Designing a minibinder against a DUF4440 domain-containing protein

The target is a DUF4440 domain-containing protein from Erythrobacteraceae.

Target sequence: MQSYNAGDAEAAARHYAPDAFVFIPGQELRTGRDEIRANISRFMADPNFALAYENERLDVAASNDLAYSRGLLTVSYTDPATDAVRTIQSHYLLVMRRDPNDGWQVVQDISF

Starting binder: MSEEEVERLLEELRRTLKSLGASEEEVEEIAEEVERLYEEGNAMPGLVGLHFLDLGYPSDAAEAAAKAFNRLTR

Predicted starting complex, target first:
Amino acid sequence: MQSYNAGDAEAAARHYAPDAFVFIPGQELRTGRDEIRANISRFMADPNFALAYENERLDVAASNDLAYSRGLLTVSYTDPATDAVRTIQSHYLLVMRRDPNDGWQVVQDISF
Amino acid sequence: MSEEEVERLLEELRRTLKSLGASEEEVEEIAEEVERLYEEGNAMPGLVGLHFLDLGYPSDAAEAAAKAFNRLTR
Repeated sequence: MQSYNAGDAEAAARHYAPDAFVFIPGQELRTGRDEIRANISRFMADPNFALAYENERLDVAASNDLAYSRGLLTVSYTDPATDAVRTIQSHYLLVMRRDPNDGWQVVQDISF
Repeated sequence: MSEEEVERLLEELRRTLKSLGASEEEVEEIAEEVERLYEEGNAMPGLVGLHFLDLGYPSDAAEAAAKAFNRLTR
């Protein structure tokens, strides 16, 4: 289920652990679900916002309690200075931890 | 993406899953779930692999599913 559509910021934030970190170059570090939900809501308010992911690797520790996903990330958004759509290609790394009660959750979400 | 292209990508996914050792039942379950996510249009592309891990599939199958989904949405 794609959590970024139509006011689904709360559902998207639920994929993140309560202690999760989000780092996006040029932006303040965000920690915890409230800050992450607010950031997702801000992106969703932009009608030109779009994400495209190209997973290159998904690997899970033998202990089955830590995993990572990495690959390419393309982001489109409205440049507030010009009203033009900007598109940026970058890399992503998601680190995920398995919670016995809540399943797999993102603990680190890093763009670079 | 045309219906023909979708079918081709899902068939590639089925072949990949079979080569990874997935049972016939697992192959169809995963392919159907990838198609369902694509048709709904609201899946977060970066979290598709995590979705399949959370459903209990091994990481190689989850990765294959994520890659197929990424190709469907490009």

All structures and effects on binding described here are computer predictions rather than measurements.

What happens when the binder receives Leu50→Ala and Lys67→Arg? Computed binding goes up sharply, and this mutant becomes the template. In helix 3, Leu50 rested against the target's Met96 and Trp104, which alanine only grazes. In helix 4, Lys67 hydrogen-bonded to the backbone of target Glu56, and arginine reaches that of Asn55 as well. The binder's Leu47 and Asp54 also gain contact with target Val106 and Gly103, respectively. A smaller residue may let helix 3 settle closer, and arginine offers more hydrogen-bond donors, but neither mutation can be credited alone.

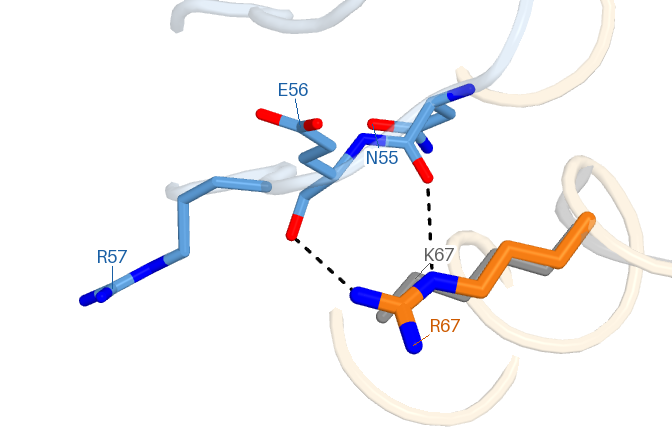
Lys67→Arg beside target Asn55, Glu56 and Arg57, with the old side chain gray, the new one orange and the target's residues blue. Here and below, any dashes link polar atoms that lie close in one sampled model; the text follows the consensus of the predictions, so the two can differ.

How does the template respond to Ala43→Glu with Ala61→Leu? The pair is predicted to be neutral and is not kept. Loop residue Ala43 only brushed the target's Gln2 and Tyr4, whereas glutamate hydrogen-bonds to its His15. Position 61, in helix 4, has no lasting contact either way. A new hydrogen bond need not help, perhaps because it replaces bonds to water.

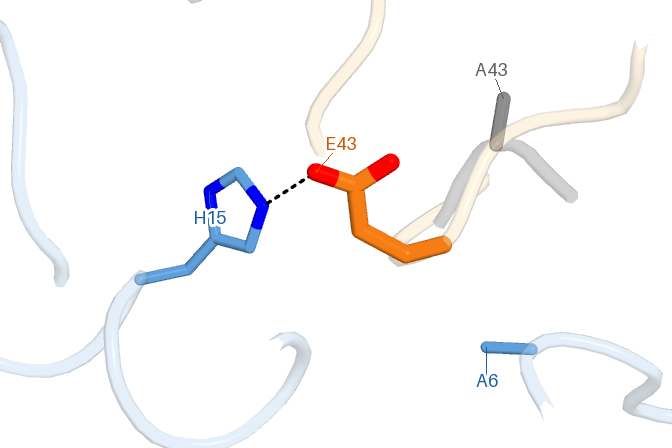
Ala43→Glu with target Ala6 and His15.

What about Leu53→Tyr and Asp54→Trp, both in helix 3? This mutant is predicted to bind far worse. Leu53 nestled among the target's Leu58, Val60 and Trp104, while Asp54 hydrogen-bonded to the Trp104 backbone. The mutant cannot be placed reliably on the target, so its contacts are unknown, but two bulky rings may crowd this patch.

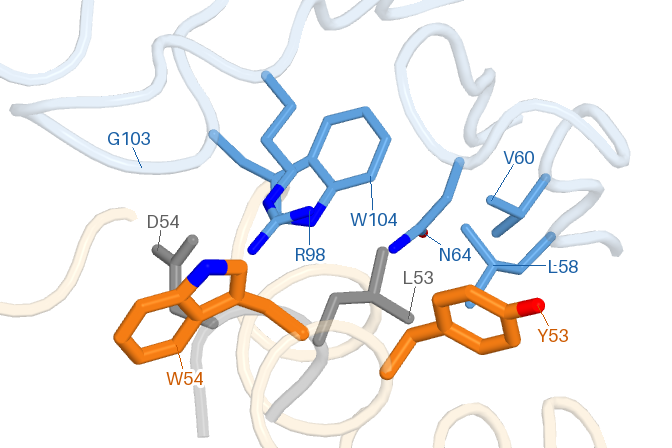
Leu53→Tyr and Asp54→Trp near target Leu58, Val60, Gly103 and Trp104.

Where do Gly46→Gln and Glu63→Gln lead? Computed binding goes up, and both enter the template. Gly46, in helix 3, had little contact, while glutamine lies against target Tyr53 and Leu94 and hydrogen-bonds to the tyrosine. In helix 4, Gln63 stays against target Arg57 and Leu58, but trades glutamate's bond to the Leu58 backbone for bonds to Asn55 and the Glu56 backbone. The binder's Arg67 gives up its own Glu56 bond, and Leu47 leaves target Val106. Filling space and adding an amide that both donates and accepts hydrogen bonds could each contribute.

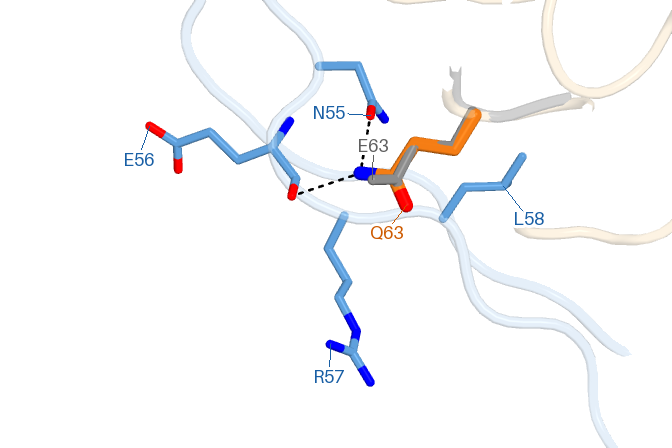
Glu63→Gln alongside target Asn55, Glu56, Arg57 and Leu58.

Does Ser59→Ala, in helix 4, make a difference? Computed binding holds about steady, so the template keeps serine. Both residues touch the target's Val60, suggesting that the hydroxyl adds little.

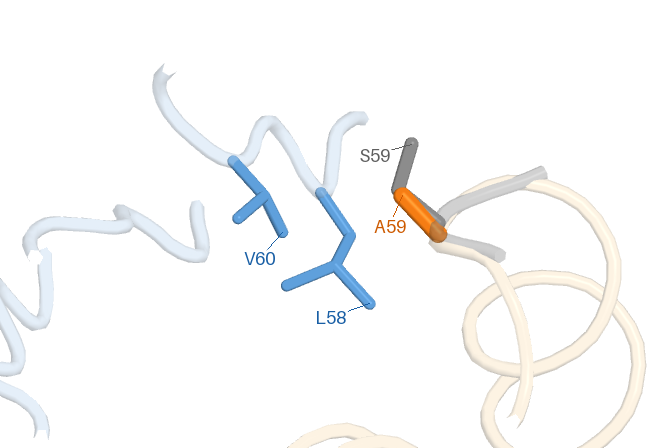
Ser59→Ala near target Leu58 and Val60.

What follows from Met44→Phe with Gln46→Lys? The combination is predicted to be deleterious. The binder's loop residue Met44 spanned target Tyr4, Ala12 and His15, but phenylalanine retains only Ala12. Lys46 stays against target Tyr53 and Leu94, exchanging the hydrogen bond for a salt bridge to Asp109, and binder Arg67 gains one to target Glu54. These charge pairs do not rescue the mutant, whose rigid ring may fit less well than flexible methionine.

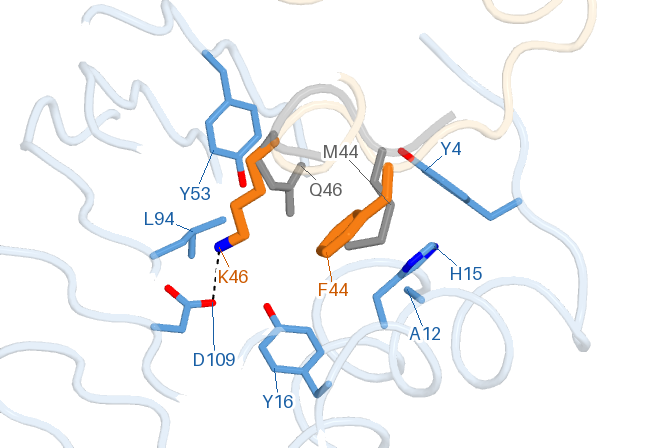
Met44→Phe and Gln46→Lys with target Tyr4, Ala12, His15, Tyr53, Leu94 and Asp109.

How does Leu53→Phe fare on its own? Computed binding goes down steeply. Leucine's fit against target Leu58, Val60 and Trp104 gives way to an uncertain binding position. With Asp54 untouched, an aromatic ring at 53 is enough to disrupt the prediction, probably through its size.

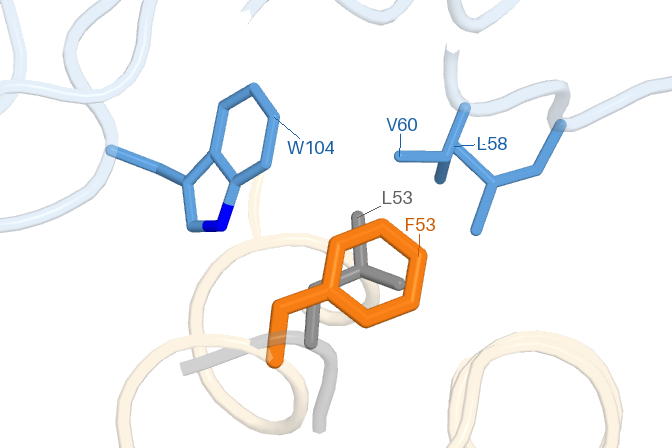
Leu53→Phe among target Leu58, Val60 and Trp104.

And if Gln46→Lys is paired with Ser59→Ala? The mutant is predicted to bind about as well as the template, which stands. Lys46 again swaps the hydrogen bond to target Tyr53 for the Asp109 salt bridge. Ala59 still meets target Val60, and binder Met44 slips off target His15. Since Ser59→Ala was neutral alone, lysine looks like an even trade, which points to Met44→Phe as the likelier cause of the earlier decline.

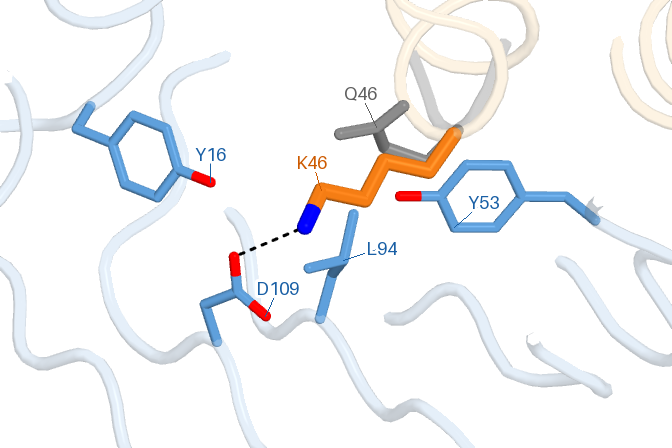
Gln46→Lys with target Tyr16, Tyr53, Leu94 and Asp109.

What do Met44→Ile and Arg67→Ile do together? They are predicted to be deleterious. Ile44 keeps methionine's neighbours on the target, but Ile67 cannot donate arginine's hydrogen bond to the target's Asn55 backbone and scarcely reaches that residue. The binder's Pro45 also loses contact with target Tyr53, and Gln46 loses its bond to it. Missing polar interactions are a plausible cause, though this mutant cannot separate the two mutations.

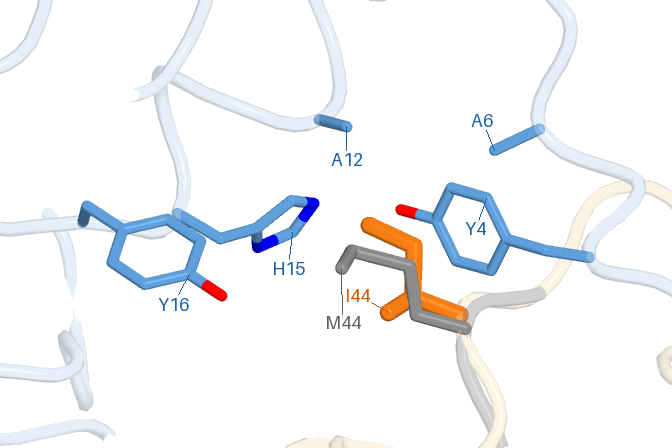
Met44→Ile near target Tyr4, Ala12, His15 and Tyr16.

What is the effect of Leu47→Trp with Ser59→Phe? Computed binding goes down heavily. Leu47, in helix 3, leaned on target His15, and Ser59 on target Val60, but the mutant has no dependable placement. Either ring, or both, may be too large for its site.

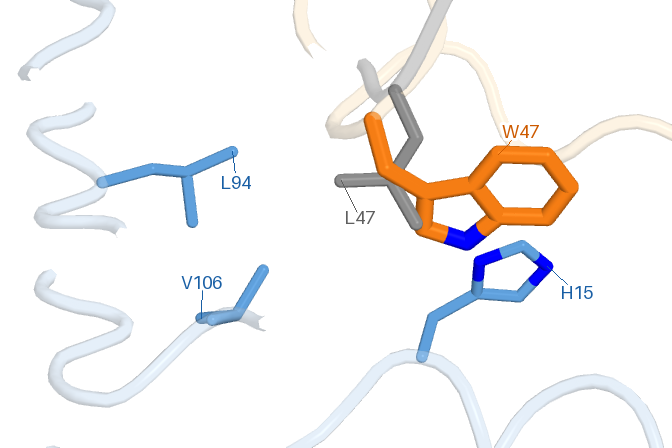
Leu47→Trp with target His15, Leu94 and Val106.

How does helix 3 take Gly49→Arg? The mutant is predicted to bind much worse. Glycine made only glancing contact with the target's Leu58, and with arginine no convincing complex emerges. Sparse contact can conceal a tight spot: the helix probably passes too close to the target for a long, charged side chain.

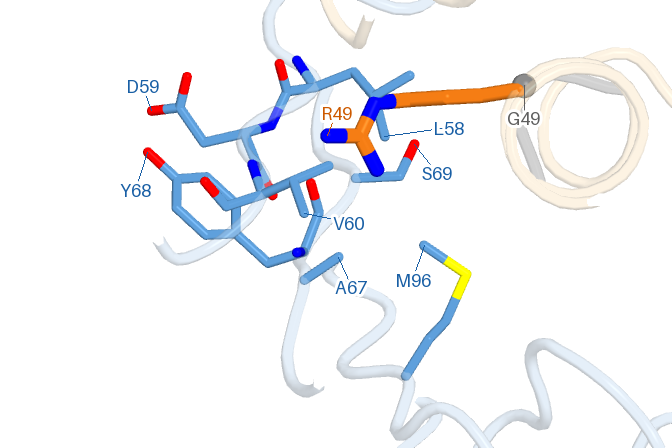
Gly49→Arg laid onto the earlier design's pose, near target Leu58, Val60, Ala67, Ser69 and Met96.

What does Leu53→Val bring? It is predicted to be strongly deleterious. Valine still touches target Val60 but no longer Leu58 or Trp104. The binder's Asp54 loses its hold on target Gly103 and Trp104, and Gln46 its hydrogen bond to target Tyr53. New contacts from binder Leu47 and Ala50 do not compensate. With both larger and smaller residues faring badly, this site seems to require leucine's size and shape.

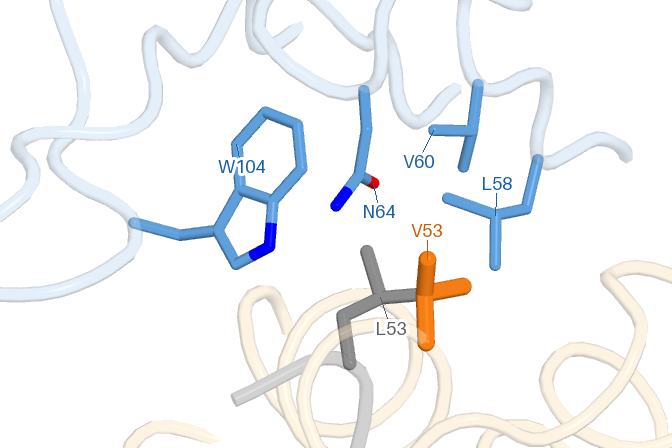
Leu53→Val near target Leu58, Val60, Asn64 and Trp104.

What comes of Asp54→Gly with Arg67→Ile? Computed binding goes down a long way, and the binder's position becomes unclear. The mutations remove side chains that hydrogen-bonded to the target backbone at Trp104 and Asn55, and glycine may also loosen helix 3. The drop exceeds that of the other Ile67 mutant, hinting that Asp54 matters without isolating it.

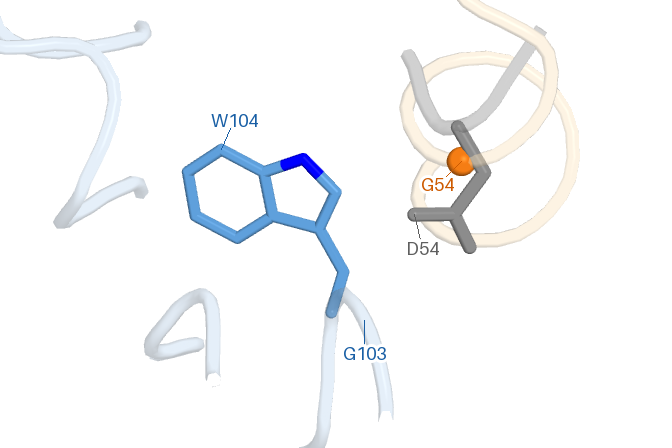
Asp54→Gly beside target Gly103 and Trp104.

Does His51→Ile, also in helix 3, change anything? This mutant is predicted to bind far worse. Neither residue touches the target consistently. Binder Met44 loses target His15, but that also happened in a neutral mutant, so the contacts do not explain the result.

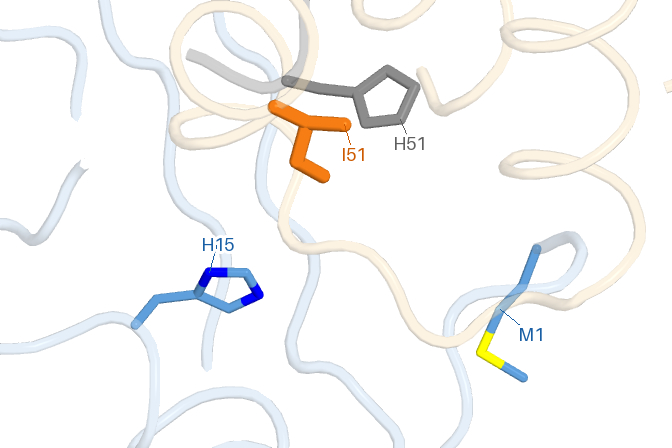
His51→Ile with target Met1 and His15.

How does Met44→Ile behave alone? Computed binding goes down. Isoleucine keeps the target's Ala12 and His15 but loses Tyr4. It retained Tyr4 when paired with Ile67, so that loss may not be the whole story. Methionine's long, unbranched chain appears to suit this surface better than a branch or a ring.

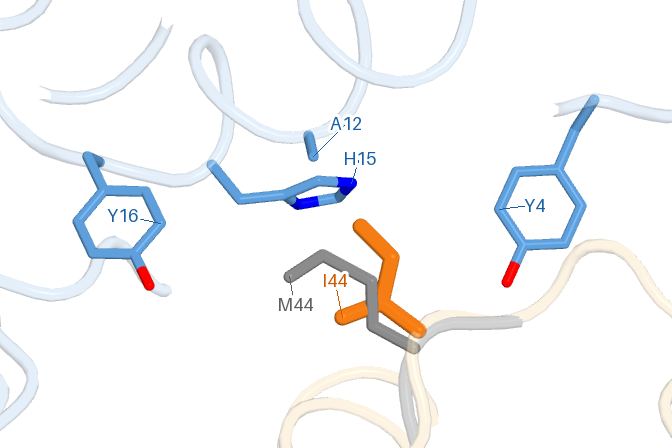
Met44→Ile among target Tyr4, Ala12, His15 and Tyr16.

What happens with Leu47→Phe? It is predicted to be beneficial and joins the template. Leucine touched only the target's His15, while phenylalanine also reaches Tyr16 and Val106. The broader nonpolar contact apparently outweighs binder Met44 leaving His15 and Gln46 losing its bond to target Tyr53. The site evidently has room for this ring, although the tryptophan mutant leaves its limit uncertain, since Ser59 changed too.

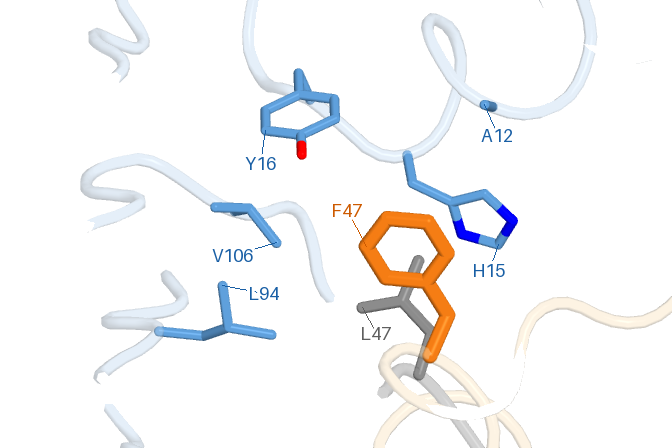
Leu47→Phe with target Ala12, His15, Tyr16, Leu94 and Val106.

The best design overall carries Gly46→Gln, Leu47→Phe, Leu50→Ala, Glu63→Gln and Lys67→Arg. It is predicted to bind far better than the starting binder, with a confidently modelled interface.

Final binder: MSEEEVERLLEELRRTLKSLGASEEEVEEIAEEVERLYEEGNAMPQFVGAHFLDLGYPSDAAQAAARAFNRLTR

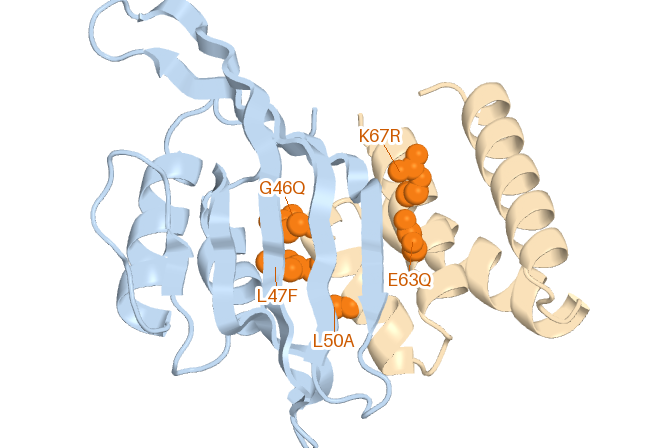
The whole final complex, with the target pale blue, the binder pale orange and side chains that differ from the start as orange spheres.

Against this target, the predictions favor closely fitted nonpolar side chains in and just before helix 3. These are leucine at binder position 53 for target Leu58, Val60 and Trp104, phenylalanine at 47 for His15, Tyr16 and Val106, and methionine at 44 for Tyr4 and Ala12. Glutamine or lysine at 46 covers target Tyr53 and Leu94. The predictions also favor polar groups that meet the target's backbone: binder Asp54 at Trp104, and Gln63, Arg67 and the unaltered Asn70 along the strand at Asn55 and Glu56.

Small residues suit binder positions 49, 50 and 59, and His51 is best retained, although Ala50, Gln63 and Arg67 were only introduced in pairs. The predictions argue against a ring or valine at 53, arginine at 49, isoleucine at 44 or 51, and stripping the polar side chains from 54 and 67 together. An extra salt bridge or hydrogen bond does not by itself ensure better computed binding.